# Substitutions in a minibinder modelled against serine dehydrogenase proteinase

A methionine marked the binding site on the target, serine dehydrogenase proteinase from Enterobacteriaceae. It lay midway along a strand that paired with an 82-residue minibinder. All structures were computed, and every effect on binding was judged from a structure prediction model's assessment of the interface, not measured.

Target sequence: MPNWSDVLGEITALAHKSPMDEVRRKYLSQLSNHTGRNVITYYSGWLQHGGAEVRHLTQMTDDDKNGLMTAINGLDVSKGLDLILHTPGGDIAALESIGHYLRSKFGTNIRAIVPMISMSCGTMLACCANEIIMGKQSNIGPIDPQFNGFSTHAIIEEWNRAQTEIFQNPAAVQMWQFILQKLNPTIIGECEKAIKWANEIVKHWLMTGMFDNDPEAESKATHVCSELNNHHTTYTHSRHIHFDKAQKIGLNVTELESDQVLQDLVLTIHHSYMHSFGGAPLAKIIENHNGNAMIWNIQS

Starting binder sequence: GVSVQVQPFDDGSVLVTVTIRKNGKRKVYVVNLDPDDFEIDDDGDRYKRLDFPSDDGSIRVRVDIYYYKNGSFYVDITVRRS

A model of the two together, with the target as the first chain:
């Protein structure tokens, strides 16, 4: 007689052959056939499963490299990579490790495809590519790191504002002391280091990738980094950067709509992931066009 | 944290490494699966479920490995915290 573990194993195996998994695999394969390139998706379900208790699963983490290793296993890396990104971002150390790993496997023969949203560290990862493919609906975002949901730039700005107000009116110290005592004592230094680190990563990748062999590579990369961190000059607080702005600041962006077959495949793939996240407790999927995948499930 | 690495080889064997870190303690599981260690479903696809507890049992990591006859490879990770 099968024991309880054997019965559960059979039920799980059958469930893994769902129609939605088949749809994702079908269209990933079709995309690879259309381009002649490898396809890897990095998809987070943070929009469907956004509670604080699952954030550690939906964000970019060090464990994602293991997912990419699974997805890269058996690929002919000489065909390059189309990396489809949908992510809120996450840990900058994880992002640096992931980008380094992708570059070690594919060199600079990487295209980043953003069907909808790639924010924060996801924007930084897109900058690792030689080319970013975006539709009119697509957004990337600022590269400023966040601590506890607050922008590092905003934390530093508030600190500087406190210093200015106290210097001009020492009586203001009473109010600022109450406010500032709630902060971690090292937070300003950590914010400054995180901002510097993010800029160094993106500048390096732009200069060695999409701006490689450009005599203006350093000035272009510096300008892009400045524009992606331009929180000091606007009051909009917008974190969404669409195609026209990404192009204006100097990123190598290609309009998804310029290739109707590519657009149809990429958007169909995107919808298949949104349906997968909406229909099951899935936090994150890293998957390739051959059906190799790593999936993080949400459990209570 | 939890880290899962799954590495297939040309002979059909699979190396699974699971690292569980909690409260400064680190537990590492290394499991080598031979081709015969997999269960085979009705379609001829291979399946294996592994379960890895932390030292105090407060974290359990389930790894489901699907090795399809077409050569594709699917890893499903579930982390349960108590």
């Amino acid at each position: 007689m099968p024991n309880w573990s054997d019965v559960l194993g059979e039920i799980t195996a059958l469930a893994h052959k769902s129609p939605m998994d088949e749809v994702r695999r079908k269209y990933l394969s079709q995309l690879s056939n259309h381009t002649g390139r490898n396809v890897i998706t990095y998809y987070s379900g943070w929009l469907q499963h956004g509670g604080a208790e699952v954030r550690h699963l939906t964000q970019m983490t060090d464990d994602d490299k293991n997912g990419l290793m699974t997805a890269i296993n058996g690929l002919d890396v000489s065909k390059g990579l189309d990396l489809i990104l949908h992510t809120p971002g996450g840990d900058i150390a994880a992002l640096e490790s992931i980008g380094h790993y992708l570059r070690s496997k594919f060199g600079t023969n990487i295209r980043a495809i953003v069907p909808m949203i790639s924010m924060s560290c996801g924007t930084m990862l897109a900058c690792c590519a030689n080319e970013i493919i975006m539709g009119k609906q697509s957004n990337i975002g600022p590269i400023d790191p966040q601590f506890n949901g607050f922008s590092t730039h905003a934390i530093i700005e508030e600190w500087n504002r406190a210093q200015t107000e106290i210097f001009q009116n020492p009586a203001a110290v009473q109010m600022w002391q109450f406010i500032l005592q709630k902060l971690n004592p090292t937070i300003i230094g950590e914010c400054e280091k995180a901002i510097k680190w993010a800029n160094e990563i993106v500048k390096h990748w732009l200069m060695t990738g999409m701006f490689d062999n450009d005599p203006e590579a350093e000035s272009k990369a510096t300008h892009v980094c400045s524009e992606l961190n331009n929180h000091h000059t606007t009051y909009t607080h917008s974190r969404h950067i669409h195609f026209d702005k990404a192009q204006k600041i100097g990123l190598n962006v290609t309009e998804l709509e310029s290739d109707q077959v590519l657009q149809d495949l990429v958007l169909t793939i995107h919808h298949s992931y949104m349906h997968s996240f909406g229909g099951a407790p899935l936090a994150k999927i890293i998957e390739n066009h051959n059906g190799n995948a790593m999936i993080w499930n949400i459990q209570s | 944290g939890v880290s899962v690495q799954v590495q297939p080889f040309d002979d059909g064997s699979v190396l699974v490494t699971v690292t569980i870190r909690k409260n400064g303690k680190r537990k590492v599981y290394v499991v080598n699966l031979d081709p015969d260690d997999f269960e085979i479903d009705d379609d001829g696809d291979r399946y294996k479920r592994l379960d890895f507890p932390s030292d105090d049992g407060s974290i359990r990591v389930r790894v489901d490995i699907y090795y399809y006859k077409n050569g594709s490879f699917y890893v499903d990770i579930t982390v349960r915290r108590s």

Initially, binder strand 7 formed backbone hydrogen bonds with target Ala293, Ile295 and Asn297, placing binder Val75 and Ile77 against that methionine, Met294. Binder Asp41, Asp43 and Asp45 formed salt bridges with target Lys17. Each mutant was made from and compared with the baseline, the best design up to that point.

## The paired strand and its flanks

P8Q with V75Y made predicted binding much weaker. Binder Pro8, in strand 1, had rested on target Asn73, while binder Val75 had hydrogen-bonded through its backbone to target Ala293 and Ile295. The mutant could not be placed reliably. Tyrosine may have been too bulky beside target Met294, but its effect was not separated from that of P8Q.

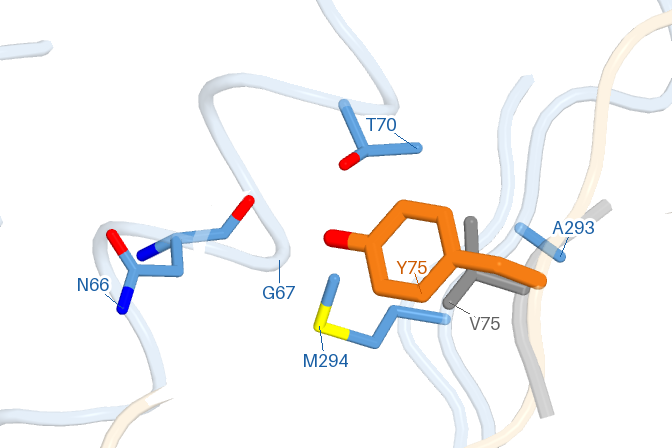
V75Y laid onto the earlier design's pose, with the old side chain gray, the new one orange and target residues, including Thr70, Ala293 and Met294, blue. In every panel, a dashed line is a polar contact in that particular model; some don't hold up in repeat predictions, and the text doesn't count them.

R80K, in strand 7, left computed binding about level. The lysine lay against target Gln299, whereas the arginine had lacked a consistent partner. Binder Pro8 lost its contact with target Asn73, and binder Tyr74 its hydrogen bond to target Arg24, perhaps offsetting any gain. The baseline stood.

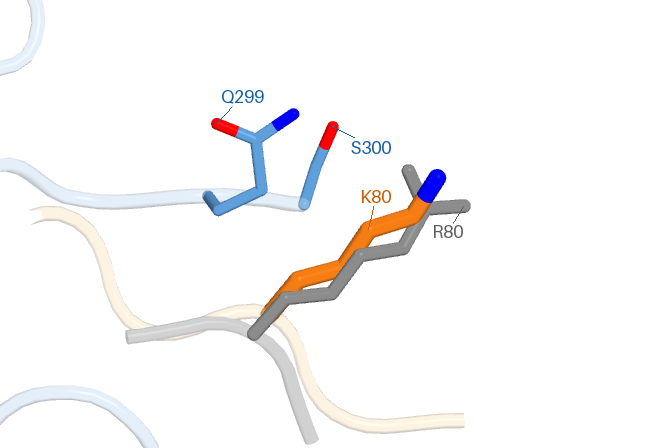
R80K with target Gln299 and Ser300.

Computed binding went down sharply with V4K, Q5I and V75F. In strand 1, the backbone of binder Val4 had hydrogen-bonded to target Asp63 and Asn66, and binder Gln5 had grazed target Asn66 and Met69. No dependable binding arrangement emerged, so the baseline stayed. An aromatic ring at binder position 75 may again have crowded the paired strands, although the other substitutions could also have been responsible.

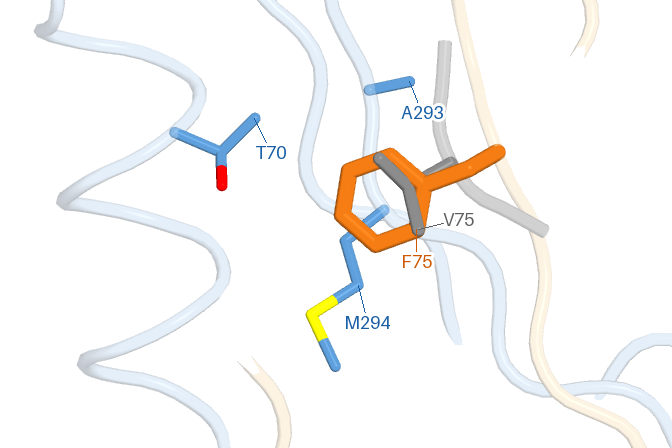
V75F with target Thr70, Ala293 and Met294.

D64P, in strand 6, gave stronger predicted binding and entered the baseline. The proline settled against target Thr12, which the aspartate had only brushed. Binder Val6 gained contact with target Met294, and the backbones of binder Val6 and Pro8 formed hydrogen bonds to target Thr70 and Asn73, respectively. The benefit may therefore have come partly from closer seating of strand 1, despite loss of the bond between binder Tyr74 and target Arg24.

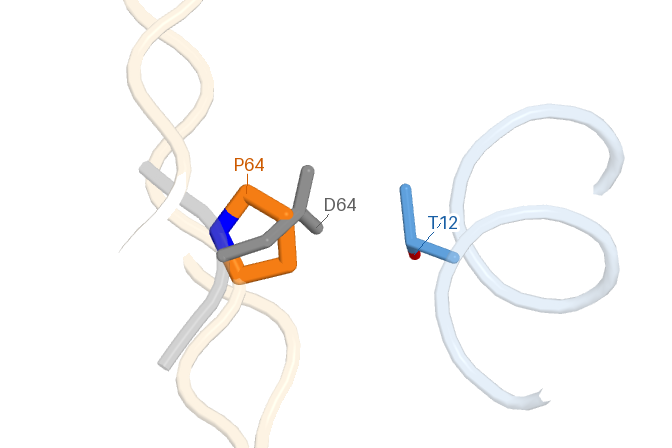
D64P with target Thr12.

With D43W and V75I, predicted binding was far weaker, and neither was kept. Tryptophan removed the charge by which binder Asp43, in a loop, had paired with target Lys17. Isoleucine added just one carbon beside target Met294, yet the mutant's placement was uncertain. A tight space at binder position 75 would fit all the replacements tried there, but none was tested alone.

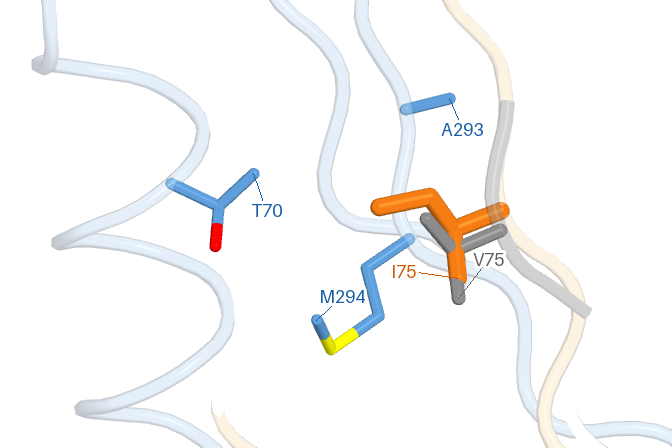
V75I with target Thr70, Ala293 and Met294.

R60E with S72A sent computed binding steeply down. Binder position 60, in strand 6, had no stable target contact in either form. In strand 7, Ala72 still touched target Gly291 but lacked serine's hydrogen bond to the backbone of target Asn290. Neighbouring binder Phe73 also lost its backbone pairing with target Gly291, suggesting that the hydroxyl had helped secure this end of the strand. An effect of the charge reversal could not be excluded, and both substitutions were dropped.

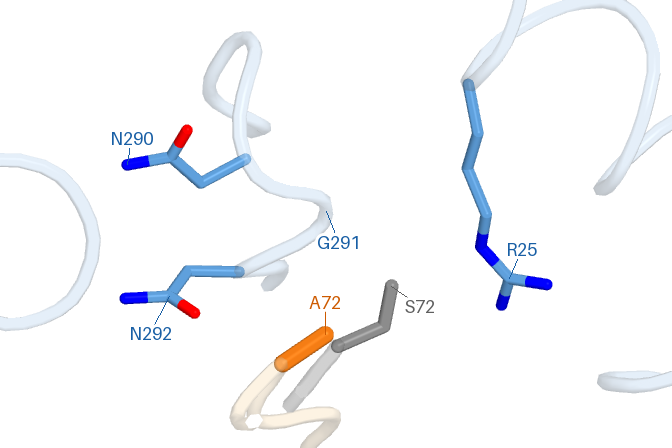
S72A with target Arg25, Asn290, Gly291 and Asn292.

P64D, F73L and V79I together raised computed binding and became the baseline. Restoring binder Asp64 gave up the contact with target Thr12 and the strand 1 contacts gained with proline. In strand 7, Leu73 still met target Thr70 but no longer lay against target Asn292 or paired with Gly291. Binder Ile79 only skimmed target Leu57 and Gln299, the latter much as valine had. These contacts did not explain the improvement.

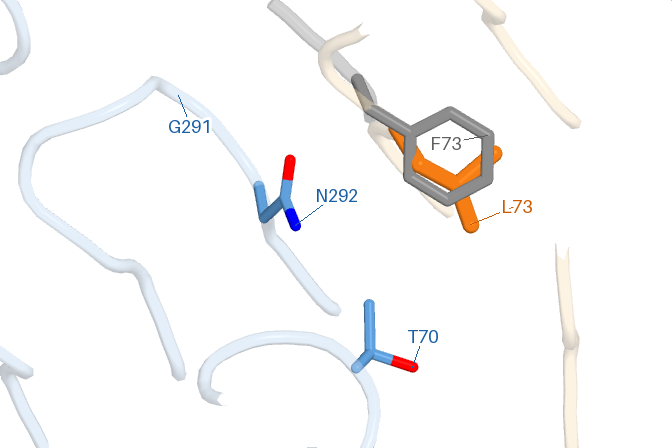
F73L with target Thr70, Gly291 and Asn292.

## The target's N-terminal helices and the adjoining strand

Predicted binding was stronger with V28T and Y74R, and both were carried forward. Binder position 28, in strand 3, made no lasting target contact before or after. In strand 7, Tyr74 had lain against target His16, Ala293 and Ile295. Arginine gave up Ala293 but added a hydrogen bond to the His16 backbone and a salt bridge with target Asp21. These plausibly outweighed repulsion from nearby target Arg24 and Arg25.

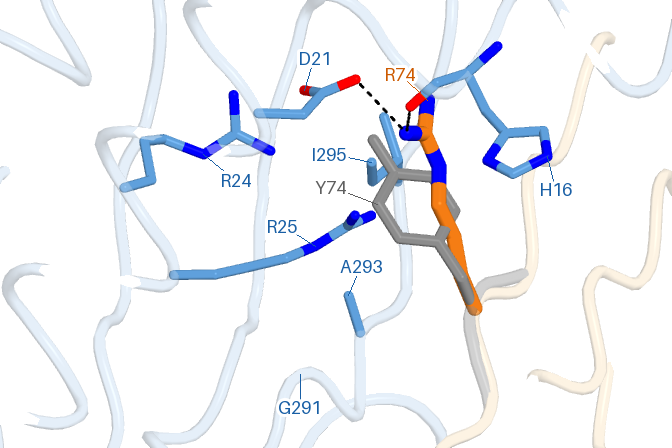
Y74R with target His16, Asp21, Arg24, Arg25 and Ile295.

E39R and D41Y, both in strand 4, made little difference to predicted binding. Binder Arg39 formed a salt bridge with target Asp6, where glutamate had made no regular contact. Binder Tyr41 exchanged aspartate's salt bridge with target Lys17 for packing against target Ala13 and Leu14, while binder Asp42 replaced Asp43 as a partner of that lysine. The exchanges apparently balanced, and the baseline was unchanged.

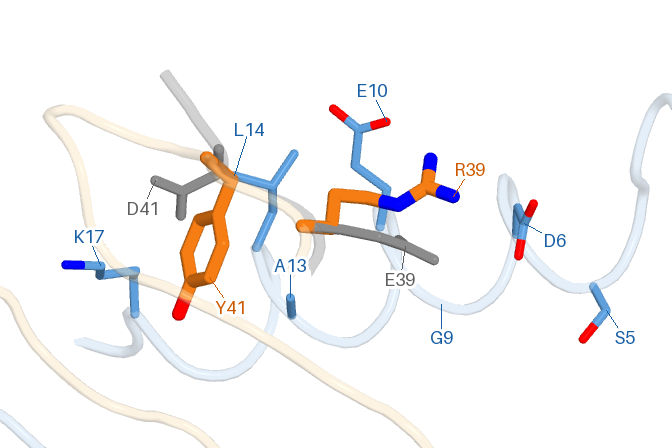
D41Y and E39R with target Asp6, Ala13, Leu14 and Lys17.

Computed binding went down with R49S, D76L and I77S, which were not retained. In strand 5, binder position 49 lost only a marginal contact with target Thr12. In strand 7, Leu76 replaced a hydrogen bond to target Asn297 with packing against that residue and Ile295. Binder Ser77 preserved the strand pairing but lost isoleucine's contacts with target Met294 and Trp296. Uncovering this hydrophobic patch was a likely cause, though not an isolated one.

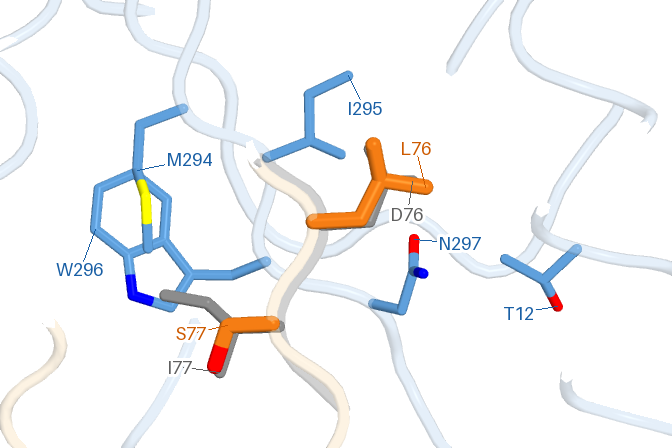
I77S and D76L with target Met294, Ile295, Trp296 and Asn297.

After Y47S, in strand 5, predicted binding was essentially unchanged. The tyrosine had covered target Gly9 and Ala13, whereas serine held no persistent contact, so the ring apparently contributed little. Tyr47 stayed in the baseline.

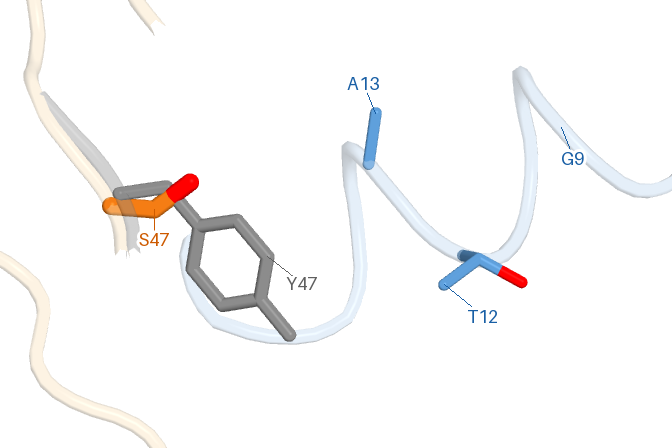
Y47S with target Gly9, Thr12 and Ala13.

## The surface around target His16 and Asp21

Y68R, in strand 6, strengthened predicted binding and was adopted. The tyrosine had hydrogen-bonded to target His16 and Arg25. Arginine still lay against both, but formed a salt bridge with target Asp21 and a hydrogen bond to the backbone of target Gly291. Binder Asp45 and Arg74 also gained hydrogen bonds, to target His16 and the Ala15 backbone, respectively. This polar network seemed to more than compensate for the like charge of target Arg25.

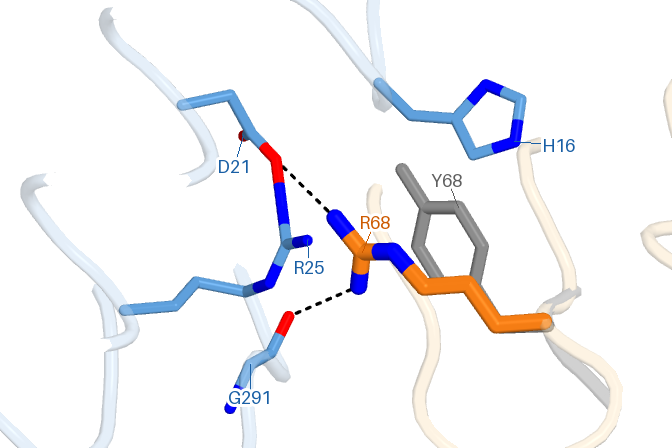
Y68R with target His16, Asp21, Arg25 and Gly291.

R74V lowered computed binding, leaving the baseline in place. The short valine reached only target His16, losing the salt bridge with target Asp21, the hydrogen bond to the Ala15 backbone and packing against Ala15 and Ile295. Lost charge, lost reach or both could have accounted for the decline.

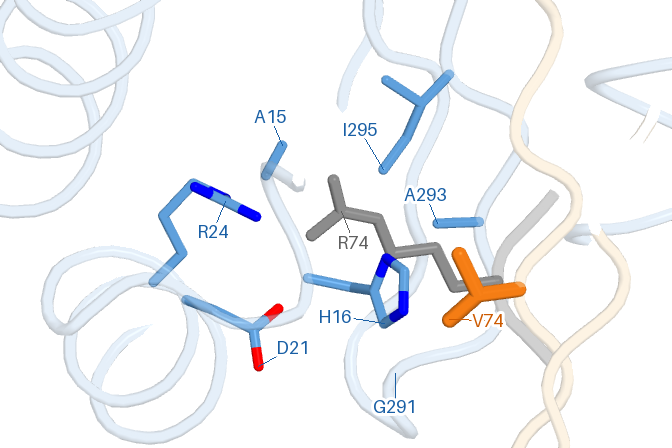
R74V with target Ala15, His16, Asp21 and Ile295.

With R74Y, predicted binding was likewise weaker. The restored tyrosine rested against target Ala15, His16, Ala293 and Ile295, but made neither the salt bridge nor the hydrogen bond. Bulk alone thus appeared insufficient, supporting a role for arginine's polar contacts. As with valine, binder Tyr47 also lost touch with target Ala13.

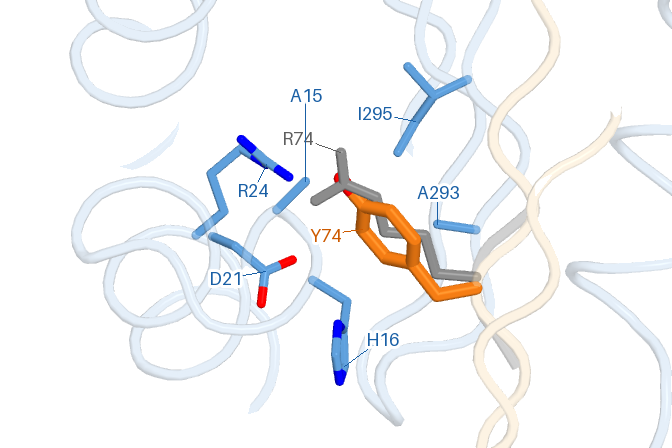
R74Y with target Ala15, His16, Asp21, Ala293 and Ile295.

## The whole interface

The best design carried V28T, Y68R, F73L, Y74R and V79I, and had a confidently modelled interface with far stronger predicted binding than the start.

Final binder sequence: GVSVQVQPFDDGSVLVTVTIRKNGKRKTYVVNLDPDDFEIDDDGDRYKRLDFPSDDGSIRVRVDIYYRKNGSLRVDITIRRS

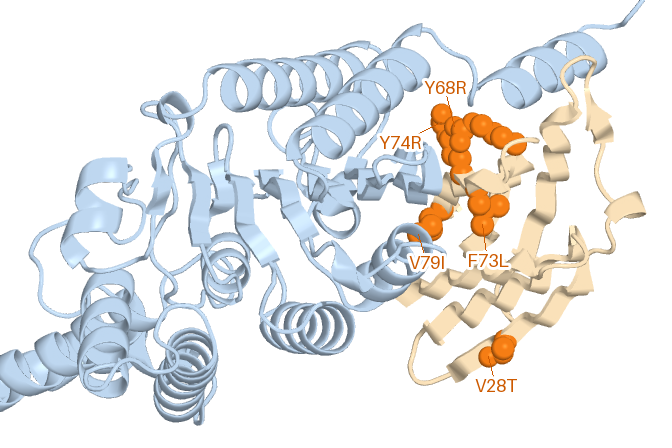
The final complex, with the target pale blue, the binder pale orange and side chains differing from the start as orange spheres.

The predictions favored a binder strand paired with target Ala293 through Asn297, presenting a compact valine at binder position 75 and a hydrophobic isoleucine at 77 to the patch formed by target Met294 and Trp296. They also favored arginines at binder positions 68 and 74, long enough to lie along target His16 and pair with Asp21, and both preferences were supported by single substitutions. The best design kept binder Ser72 and the aspartates around target Lys17, whereas the ring of binder Tyr47 appeared dispensable.

The predictions argued against replacing binder Arg74 with a neutral side chain. Less certainly, because these changes came in combinations, they disfavored enlarging binder Val75, making position 77 small and polar, or removing the hydroxyl at position 72.